Mutating an antibody against a Chlamydiota DUF1653 protein

The starting design is an antibody Fv whose heavy and light chains both rest on the target, a DUF1653 domain-containing protein from a Chlamydiota bacterium. All structures and binding outcomes here come from computed models of the complex, not from measurements.

Target sequence: MEALETDIPIGAIYRHYKGKEYKVLTVGRHSEDLTPYVVYQGLYYCESFGNYPIWVRPLELFLSSVVIDGQEVARFTLTHPPSSANE

Starting design: VH: EVQLVESGGGLVQPGGSLRLSCAASEFTFSKYFMSWVRQAPGKGLEWVSVIYIRGYTYYADSVKGRFTISRDNSKNTLYLQMNSLRAEDTGVYYCARLNSGSFAYWGQGTLVTVSS VL: DIQMTQSPSSLSASVGDRVTITCQASQDILENLNWYQQKPGKAPKLLIFDADVRFTGVPSRFSASGSGTDFTFTISSLQPEDIATYYCHQLSPHSATFGQGTRLEIK

Computed backbone of the complex, before any changes:
């Protein structure tokens, strides 16, 4: 099993291509099929799912790309690395 | 242009087996999820299976346990092994490349006919 | 599994008409819904992804909206080349479902 932390920096902030921002909380595996998942939190208010909602998505889908105006664009783009002691 | 070319369809008896192939070109095959989608004659589209970049697989309930999706990245080829075929498996089988939640590119399809 | 109910199942309209097709999911799927066009004897083509984003090269007369369970696809001014069957589609990590399709014909 590969280590998951090298694929995505825990604590980083990402922007979805539609503009909303999210913080990566952790990564883990689905216990039945071992698919890696990212747990991430919306940095926004939401009436339907509560403020700062927590989402779970397969890591490979989180890191995937869409096509906008003929260009491949990341679904989530890193905007802020995690805070650390080397800041 | 992205190209996907299915092959391996044909006439087969119920209970038989068939292996479909999809040759991919004009993109980095190993970087994309791949899927099979089928369509019975005169009917709608039915998703069959998906394979992730790291090889995780998911299947429609109607084919689970009978069909196996696989990929060979060194040959840029997607496969569907179909065992224990039934009449309701008859249809055109499309290979599709997944672009983050949607099937952006499709092959032309290969016909599978299951009949006695 | 998530069920996708598409309405109407068939539709006749005149060139220049506004055409509306709806799709309803059996549970909240956020914006995880796509629309496809399929002409007879051809593979489907992606028109709209993520509920409302036009895929590259899709004419602006095609648009869509919705989130949650209720989704709408619109052709603002029907053209003769739009004769096709239209499908909605959702994909989640464990489920992928197409609507039954809407066959669109020109009067």
């Amino acid at each position: 099993m590969e280590a998951l932390e090298t694929d995505i920096p825990i604590g980083a902030i990402y922007r979805h291509y539609k503009g909303k921002e999210y913080k990566v909380l952790t990564v883990g595996r689905h216990s039945e099929d071992l698919t890696p998942y990212v747990v991430y939190q919306g940095l926004y208010y939401c009436e339907s799912f509560g403020n700062y909602p927590i989402w779970v998505r397969p890591l490979e889908l989180f890191l995937s790309s869409v096509v906008i105006d003929g260009q491949e664009v990341a679904r989530f783009t890193l905007t802020h690395p995690p805070s650390s002691a080397n800041e | 242009e992205v190209q996907l070319v299915e092959s391996g369809g044909g006439l087969v008896q119920p209970g038989g087996s068939l292996r479909l192939s999809c040759a991919a070109s004009e993109f980095t095959f190993s970087k994309y999820f791949m899927s099979w989608v089928r369509q019975a004659p005169g009917k709608g589209l039915e998703w069959v299976s998906v394979i992730y970049i790291r090889g995780y697989t998911y299947y429609a309930d109607s084919v689970k346990g009978r069909f196996t999706i696989s990929r060979d990245n060194s040959k840029n080829t997607l496969y569907l092994q179909m065992n224990s075929l039934r009449a309701e498996d008859t249809g055109v089988y499309y290979c599709a490349r997944l672009n983050s939640g949607s099937f952006a590119y499709w092959g032309q399809g290969t016909l599978v006919t299951v009949s006695s | 599994d998530i069920q996708m109910t598409q309405s109407p199942s068939s539709l006749s309209a005149s060139v220049g008409d506004r055409v509306t097709i709806t799709c309803q999911a059996s549970q909240d799927i956020l914006e995880n819904l796509n629309w496809y066009q399929q002409k007879p004897g051809k593979a489907p083509k992606l028109l709209i992804f993520d509920a409302d984003v036009r895929f590259t090269g899709v004419p602006s007369r095609f648009s869509a909206s919705g989130s949650g369970t209720d989704f709408t696809f619109t052709i603002s001014s029907l053209q003769p080349e739009d004769i096709a069957t239209y499908y909605c589609h959702q994909l989640s990590p464990h489920s992928a479902t197409f609507g039954q399709g809407t066959r669109l014909e020109i009067k």

Residues are numbered sequentially along each chain, not by an antibody scheme. Heavy-chain CDR2 lies across target Asp33 to Pro36 and Glu60, while heavy-chain CDR3 reaches target Ser64, Glu72 and Arg75. The light chain meets target Tyr17, Lys18 and several hydrophobic side chains. This is the first working design, and each candidate is built from, and compared with, the working design of the moment.

What happens with heavy-chain Arg54Leu and light-chain His94Lys? The arginine forms salt bridges with target Glu2 and Asp7 and contacts Glu60, while the histidine only grazes target His30, Asp33 and Tyr37.

Result: Predicted binding is weaker. The leucine keeps the packing and backbone hydrogen bond to target Glu60, and the lysine bonds to target His30 and Asp33. Losing the arginine's salt bridges may cost something, but the contacts do not settle the cause.

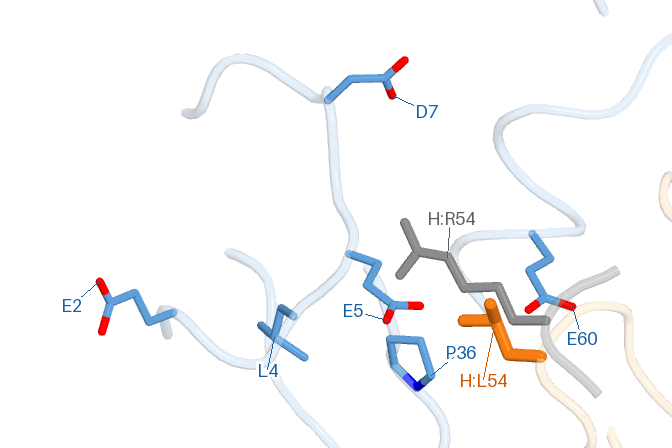
Heavy-chain Arg54Leu near target Glu2, Asp7 and Glu60, with the old side chain gray, the new one orange and target residues blue. Only one of the repeated predictions is pictured each time, with dashes for its possible hydrogen bonds; the description keeps to bonds found in a majority of the models.

How do heavy-chain Asn99Arg and light-chain Phe55Ile fare? The asparagine brushes target Ser65, Val67 and Glu72, and the phenylalanine rests against Val67.

Result: Predicted binding is much weaker, and the complex cannot be modelled reliably enough to show why.

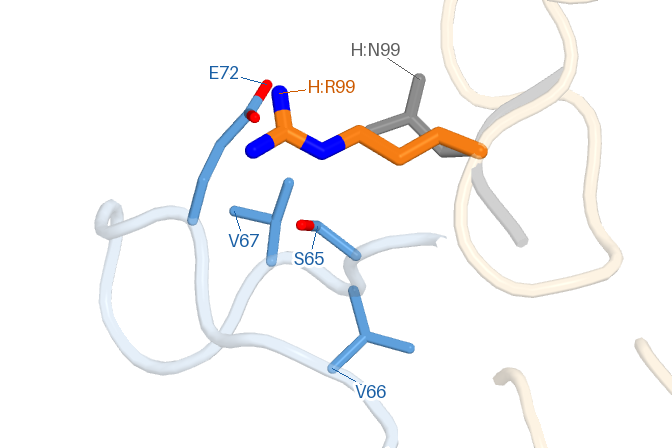
Heavy-chain Asn99Arg, overlaid on the earlier pose, beside target Ser65, Val67 and Glu72.

What about heavy-chain Arg54Gly with Tyr56Arg? The arginine pairs with target Glu2 and Asp7, while the tyrosine hydrogen-bonds to target Arg29 and covers Leu34, Thr35 and Pro36.

Result: This candidate has far weaker predicted binding and no dependable placement. Possibly a positive charge near target Arg29 is a poor substitute for the ring, though the glycine may also matter.

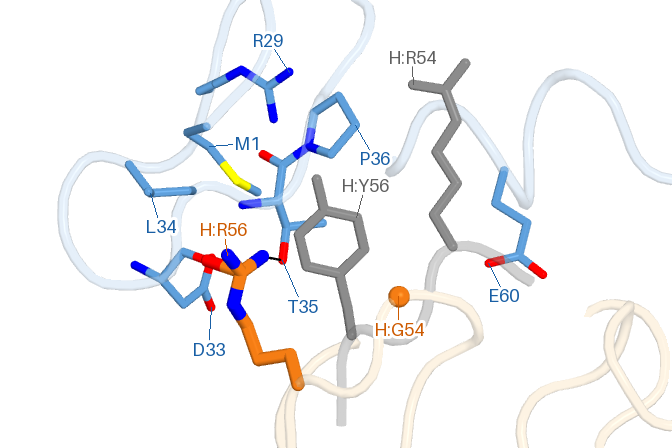
Heavy-chain Tyr56Arg and Arg54Gly with target Arg29, Thr35, Pro36 and Glu60.

What do heavy-chain Ile53Asn and Asn99Leu do? The isoleucine's backbone hydrogen-bonds to target Glu60, and the outgoing asparagine skims target Ser65, Val67 and Glu72.

Result: They weaken predicted binding. The leucine settles against target Val67, but heavy-chain positions 53 and 54 both lose their backbone bonds to target Glu60, and heavy-chain Tyr56 loses its bond to target Arg29. A loosened CDR2 may outweigh the new packing.

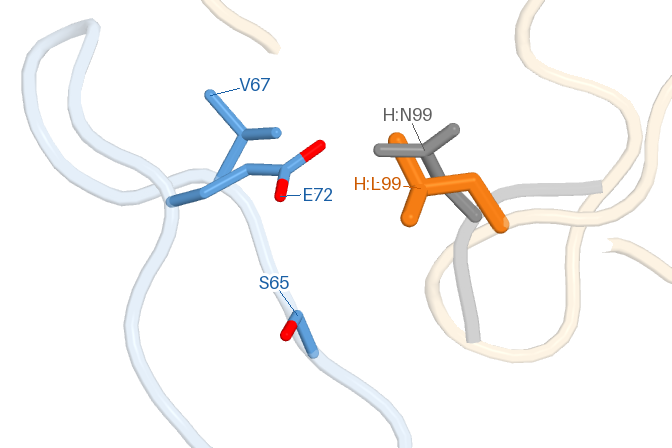
Heavy-chain Asn99Leu beside target Ser65, Val67 and Glu72.

What follows from heavy-chain Ile53Lys and Tyr56Arg? The old residues supply, respectively, a backbone bond to target Glu60 and contacts with target Arg29 and Leu34 to Pro36.

Result: Binding is predicted to be weaker, with an uncertain pose. Both candidates carrying Tyr56Arg lose ground, which suggests the tyrosine matters, although neither tests it alone.

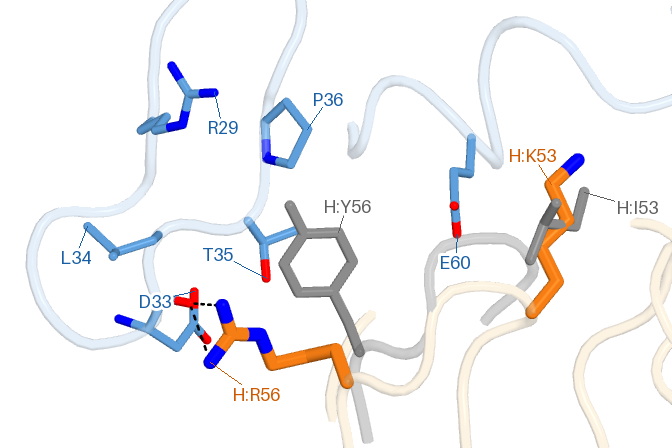
Heavy-chain Tyr56Arg and Ile53Lys with target Arg29, Thr35, Pro36 and Glu60.

How does heavy-chain Arg54Leu fare alongside light-chain Leu91Phe? The arginine contacts target Glu2, Asp7 and Glu60, whereas light-chain Leu91 has no consistent partner.

Result: Predicted binding is stronger, and both mutations enter the working design. Heavy-chain Leu54 holds on to target Glu60, and light-chain Phe91 and Pro93 now press against target Leu61. Since Arg54Leu also appears in the first candidate, the larger ring covering a hydrophobic side chain is the likelier source of the gain.

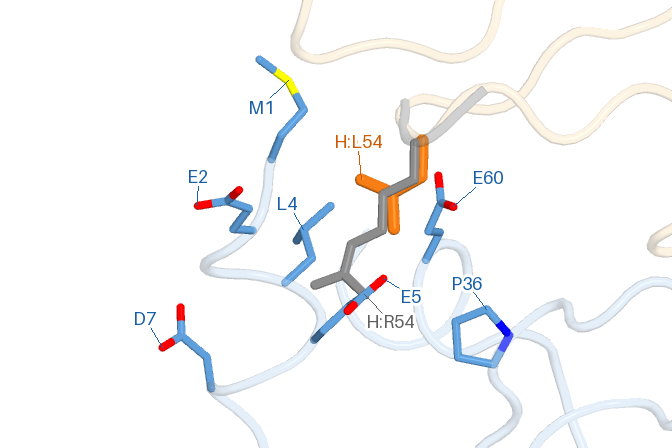
Heavy-chain Arg54Leu among target Glu2, Asp7, Pro36 and Glu60.

What comes of heavy-chain Phe33Ser and light-chain Val53Ile? The phenylalanine lies against target Glu60 and Leu61, and the valine just reaches target Tyr17 and Lys18.

Result: Predicted binding is essentially unchanged, so the working design stays. The serine hydrogen-bonds to target Glu60 and the isoleucine packs against Tyr17 and Lys18. These gains may be offset by the missing ring and by heavy-chain Leu54 leaving target Glu60.

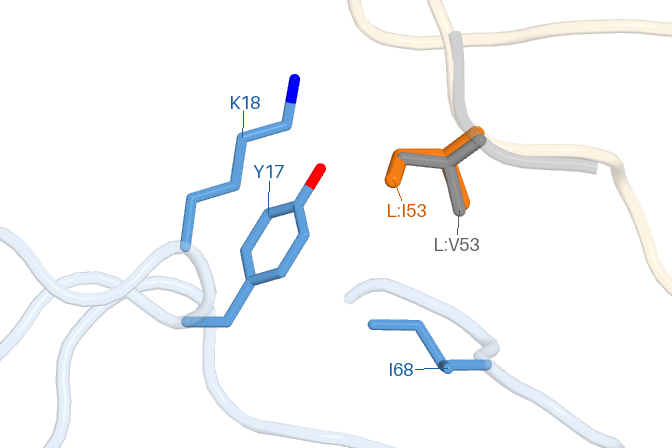
Light-chain Val53Ile beside target Tyr17, Lys18 and Ile68.

What if heavy-chain Leu54Gln is paired with light-chain Asp52Tyr? The leucine contacts target Glu60, and the aspartate forms a salt bridge with target Lys18.

Result: Predicted binding becomes much weaker, and no trustworthy pose emerges. Removing a negative partner of target Lys18 is one plausible cause.

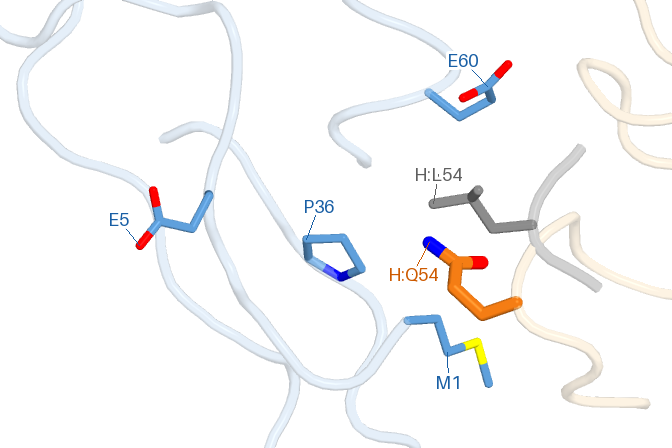
Heavy-chain Leu54Gln near target Pro36 and Glu60.

How do heavy-chain Tyr58Arg and Asn99Leu work out? The tyrosine lies against target Asp33 and hydrogen-bonds to it and Thr35, while the asparagine makes only glancing contact around target Val67.

Result: The pair gives weaker predicted binding. The arginine forms a salt bridge with target Asp33 and a hydrogen bond with Tyr37, and the leucine meets target Val66 and Val67. These apparently fail to repay the loss of the tyrosine's contacts and of those between light-chain Thr56 and target Gly70.

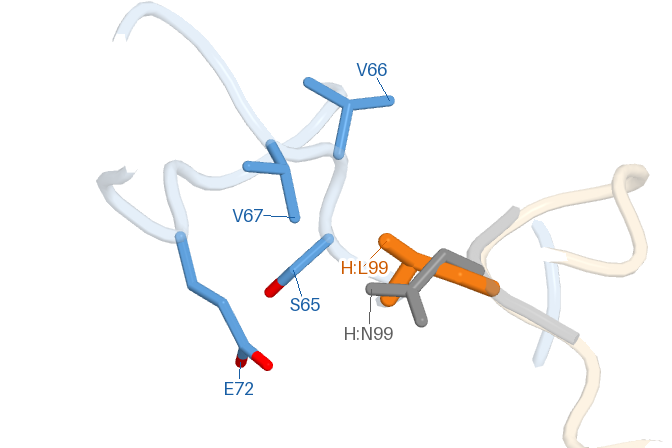
Heavy-chain Asn99Leu with target Ser65, Val66, Val67 and Glu72.

What is the effect of light-chain Asp28Ser and Glu31Arg? The aspartate sits against target Phe49, and the glutamate pairs with target Lys18.

Result: Predicted binding is far weaker. The model is too uncertain to give contacts, but reversing a charge beside target Lys18 probably turns attraction into repulsion.

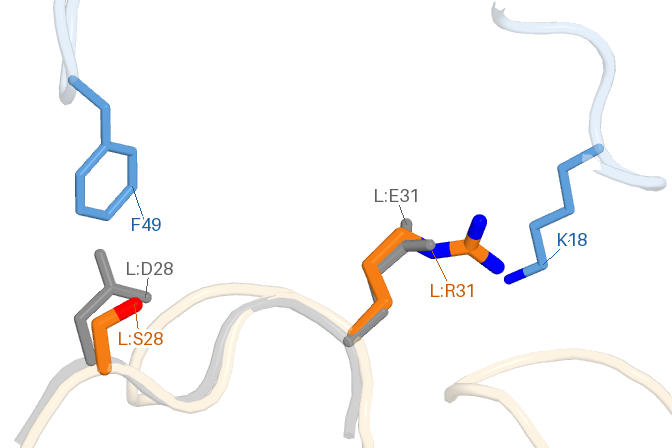
Light-chain Glu31Arg and Asp28Ser, overlaid on the earlier pose, with target Lys18 and Phe49.

What about heavy-chain Ile53Pro with light-chain His94Lys? The isoleucine makes its backbone bond to target Glu60, and in this working design the histidine hydrogen-bonds to target Tyr37.

Result: Together they strengthen predicted binding, and both are carried forward. Proline, lacking a backbone NH, packs against target Glu60 instead. The lysine hydrogen-bonds to target His30 and forms a salt bridge with Asp33. It makes the same contacts in the first candidate, so the gain may depend on the proline stiffening its loop or on light-chain Phe91 being present.

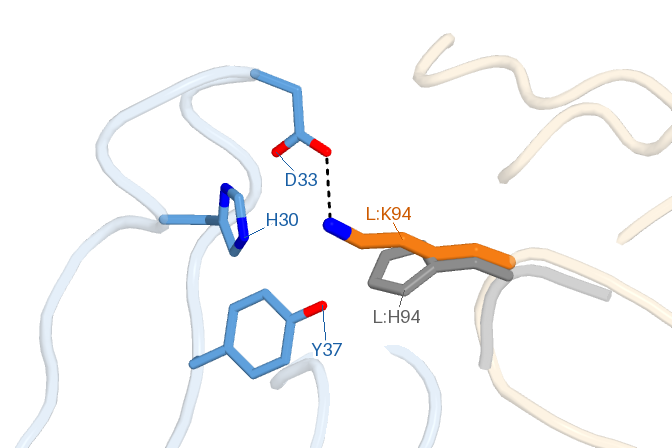
Light-chain His94Lys beside target His30, Asp33 and Tyr37.

What happens with heavy-chain Pro53Ile and light-chain Phe55His? The proline rests on target Glu60, and the phenylalanine on target Val67.

Result: Predicted binding comes out weaker. The isoleucine regains its backbone bond, but the histidine finds no lasting contact, and heavy-chain Asn99 loses hydrogen bonds to target Ser65 and Glu72. Either mutation could be responsible.

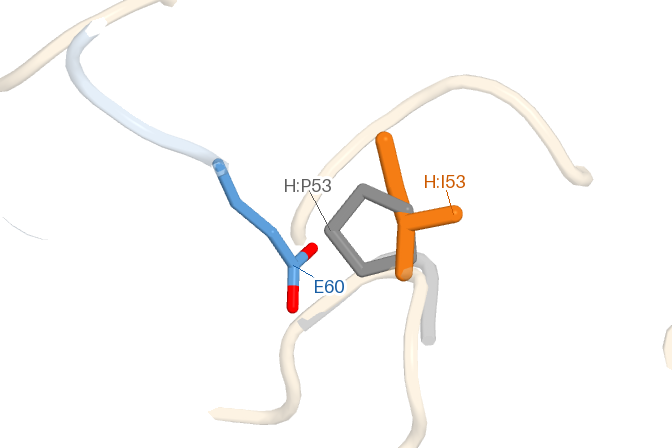
Heavy-chain Pro53Ile next to target Glu60.

How do heavy-chain Tyr58Thr and light-chain Asp50Glu fare? The tyrosine bonds to target Asp33 and Thr35. The aspartate hydrogen-bonds to target Tyr17, makes a backbone bond to Lys18 and pairs with Arg75.

Result: Much weaker binding is predicted, without a reliable pose. Threonine may be too short to replace the tyrosine, and glutamate, despite keeping the charge, may be too long for the aspartate's network.

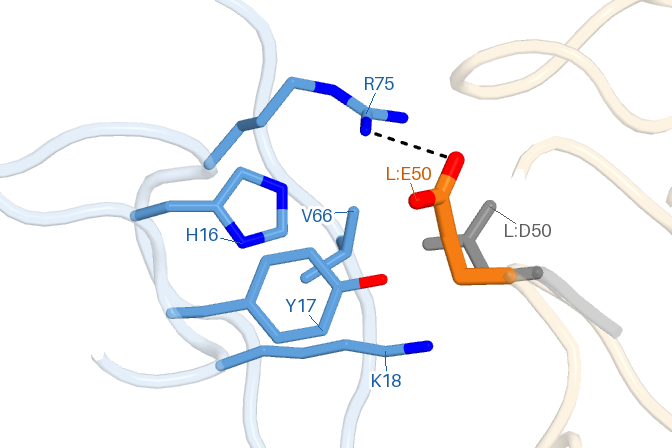
Light-chain Asp50Glu among target Tyr17, Lys18 and Arg75.

What do heavy-chain Gly101Glu and light-chain Phe55His do? The glycine has no regular contact with the target, and the phenylalanine leans on target Val67.

Result: Predicted binding is stronger, and this candidate becomes the working design. The glutamate forms salt bridges with target Arg57 and Arg75. The histidine again has no steady partner, and heavy-chain Tyr32 and Arg97 let go of target Glu72, so the new charge pairing is the probable benefit, though it is not tested alone.

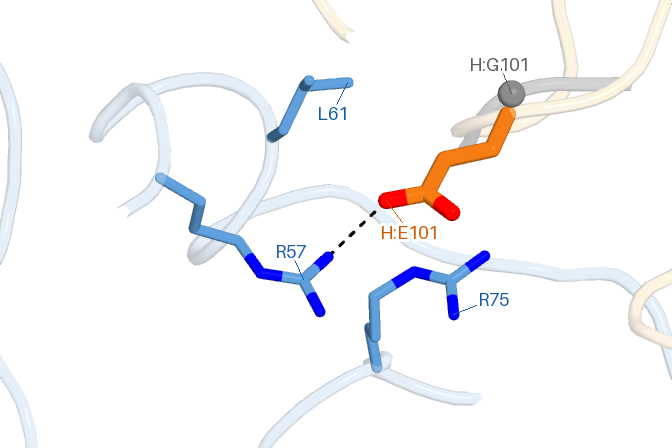
Heavy-chain Gly101Glu with target Arg57, Leu61 and Arg75.

What comes of heavy-chain Leu54Glu and light-chain Lys94Arg? The leucine contacts target Glu60, and the lysine bonds to target His30 and Asp33.

Result: Predicted binding is much weaker, and the antibody's placement is unclear. A glutamate facing target Glu60 and the acidic N-terminal stretch may be repelled, and the bulkier arginine may also fit poorly.

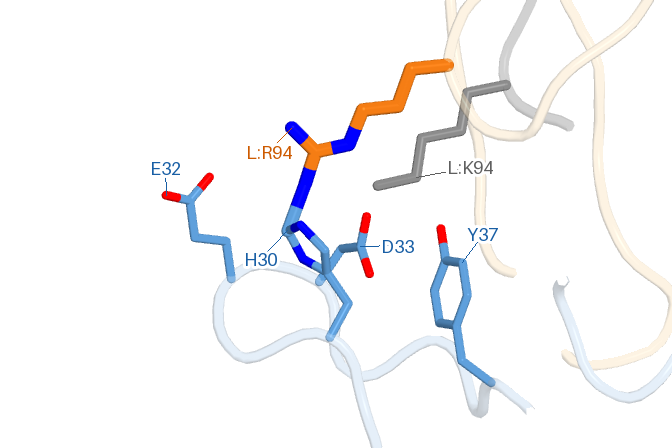
Light-chain Lys94Arg beside target His30, Glu32, Asp33 and Tyr37.

What follows from heavy-chain Tyr52Lys and Tyr58Phe? The first tyrosine covers target Pro58 and Glu60, and the second hydrogen-bonds to target Asp33 and Thr35.

Result: These leave predicted binding far weaker. The lysine bonds to target Asp33 and Tyr37 instead, while the phenylalanine, lacking a hydroxyl, hardly engages Asp33. Heavy-chain Glu101 also loses its salt bridge to target Arg75. The new bonds seem unable to replace what the tyrosines supply.

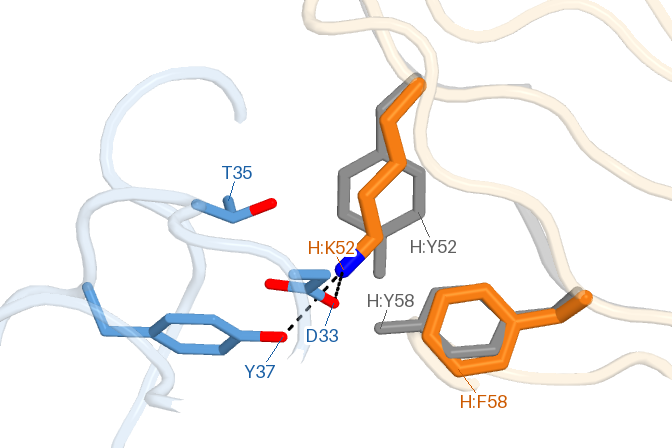
Heavy-chain Tyr52Lys and Tyr58Phe, with the old binder overlaid on the new pose, near target Asp33, Thr35 and Tyr37.

The best design overall carries heavy-chain Ile53Pro, Arg54Leu and Gly101Glu with light-chain Phe55His, Leu91Phe and His94Lys. Its predicted binding is far stronger than the starting design's, and its interface is modelled with confidence.

Final design: VH: EVQLVESGGGLVQPGGSLRLSCAASEFTFSKYFMSWVRQAPGKGLEWVSVIYPLGYTYYADSVKGRFTISRDNSKNTLYLQMNSLRAEDTGVYYCARLNSESFAYWGQGTLVTVSS VL: DIQMTQSPSSLSASVGDRVTITCQASQDILENLNWYQQKPGKAPKLLIFDADVRHTGVPSRFSASGSGTDFTFTISSLQPEDIATYYCHQFSPKSATFGQGTRLEIK

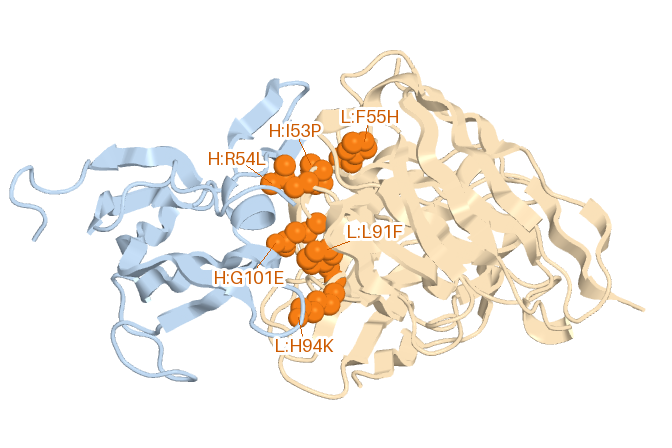
The whole final complex, with the target pale blue, the binder pale orange and side chains that differ from the start as orange spheres.

Against this target, the predictions favor matched charges around a patch of hydrophobic packing. Acidic side chains suit heavy-chain position 101, facing target Arg57 and Arg75, and light-chain positions 31, 50 and 52, around target Lys18 and Arg75. Lysine at light-chain 94 complements target His30 and Asp33. Heavy-chain Phe33 and Tyr52 and light-chain Phe91 and Pro93 supply rings over target Pro58, Glu60 and Leu61. The models also favor nonpolar proline and leucine at heavy-chain 53 and 54, with a backbone bond to target Glu60 preserved, and tyrosines at heavy-chain 56 and 58, which both pack and hydrogen-bond.

The predictions disfavor removing acids near target Lys18, replacing the heavy-chain tyrosines at 52, 56 and 58, putting glycine, glutamine or glutamate at heavy-chain 54, and putting leucine or arginine at heavy-chain 99. Because the mutations come in pairs, each single-position preference remains an inference.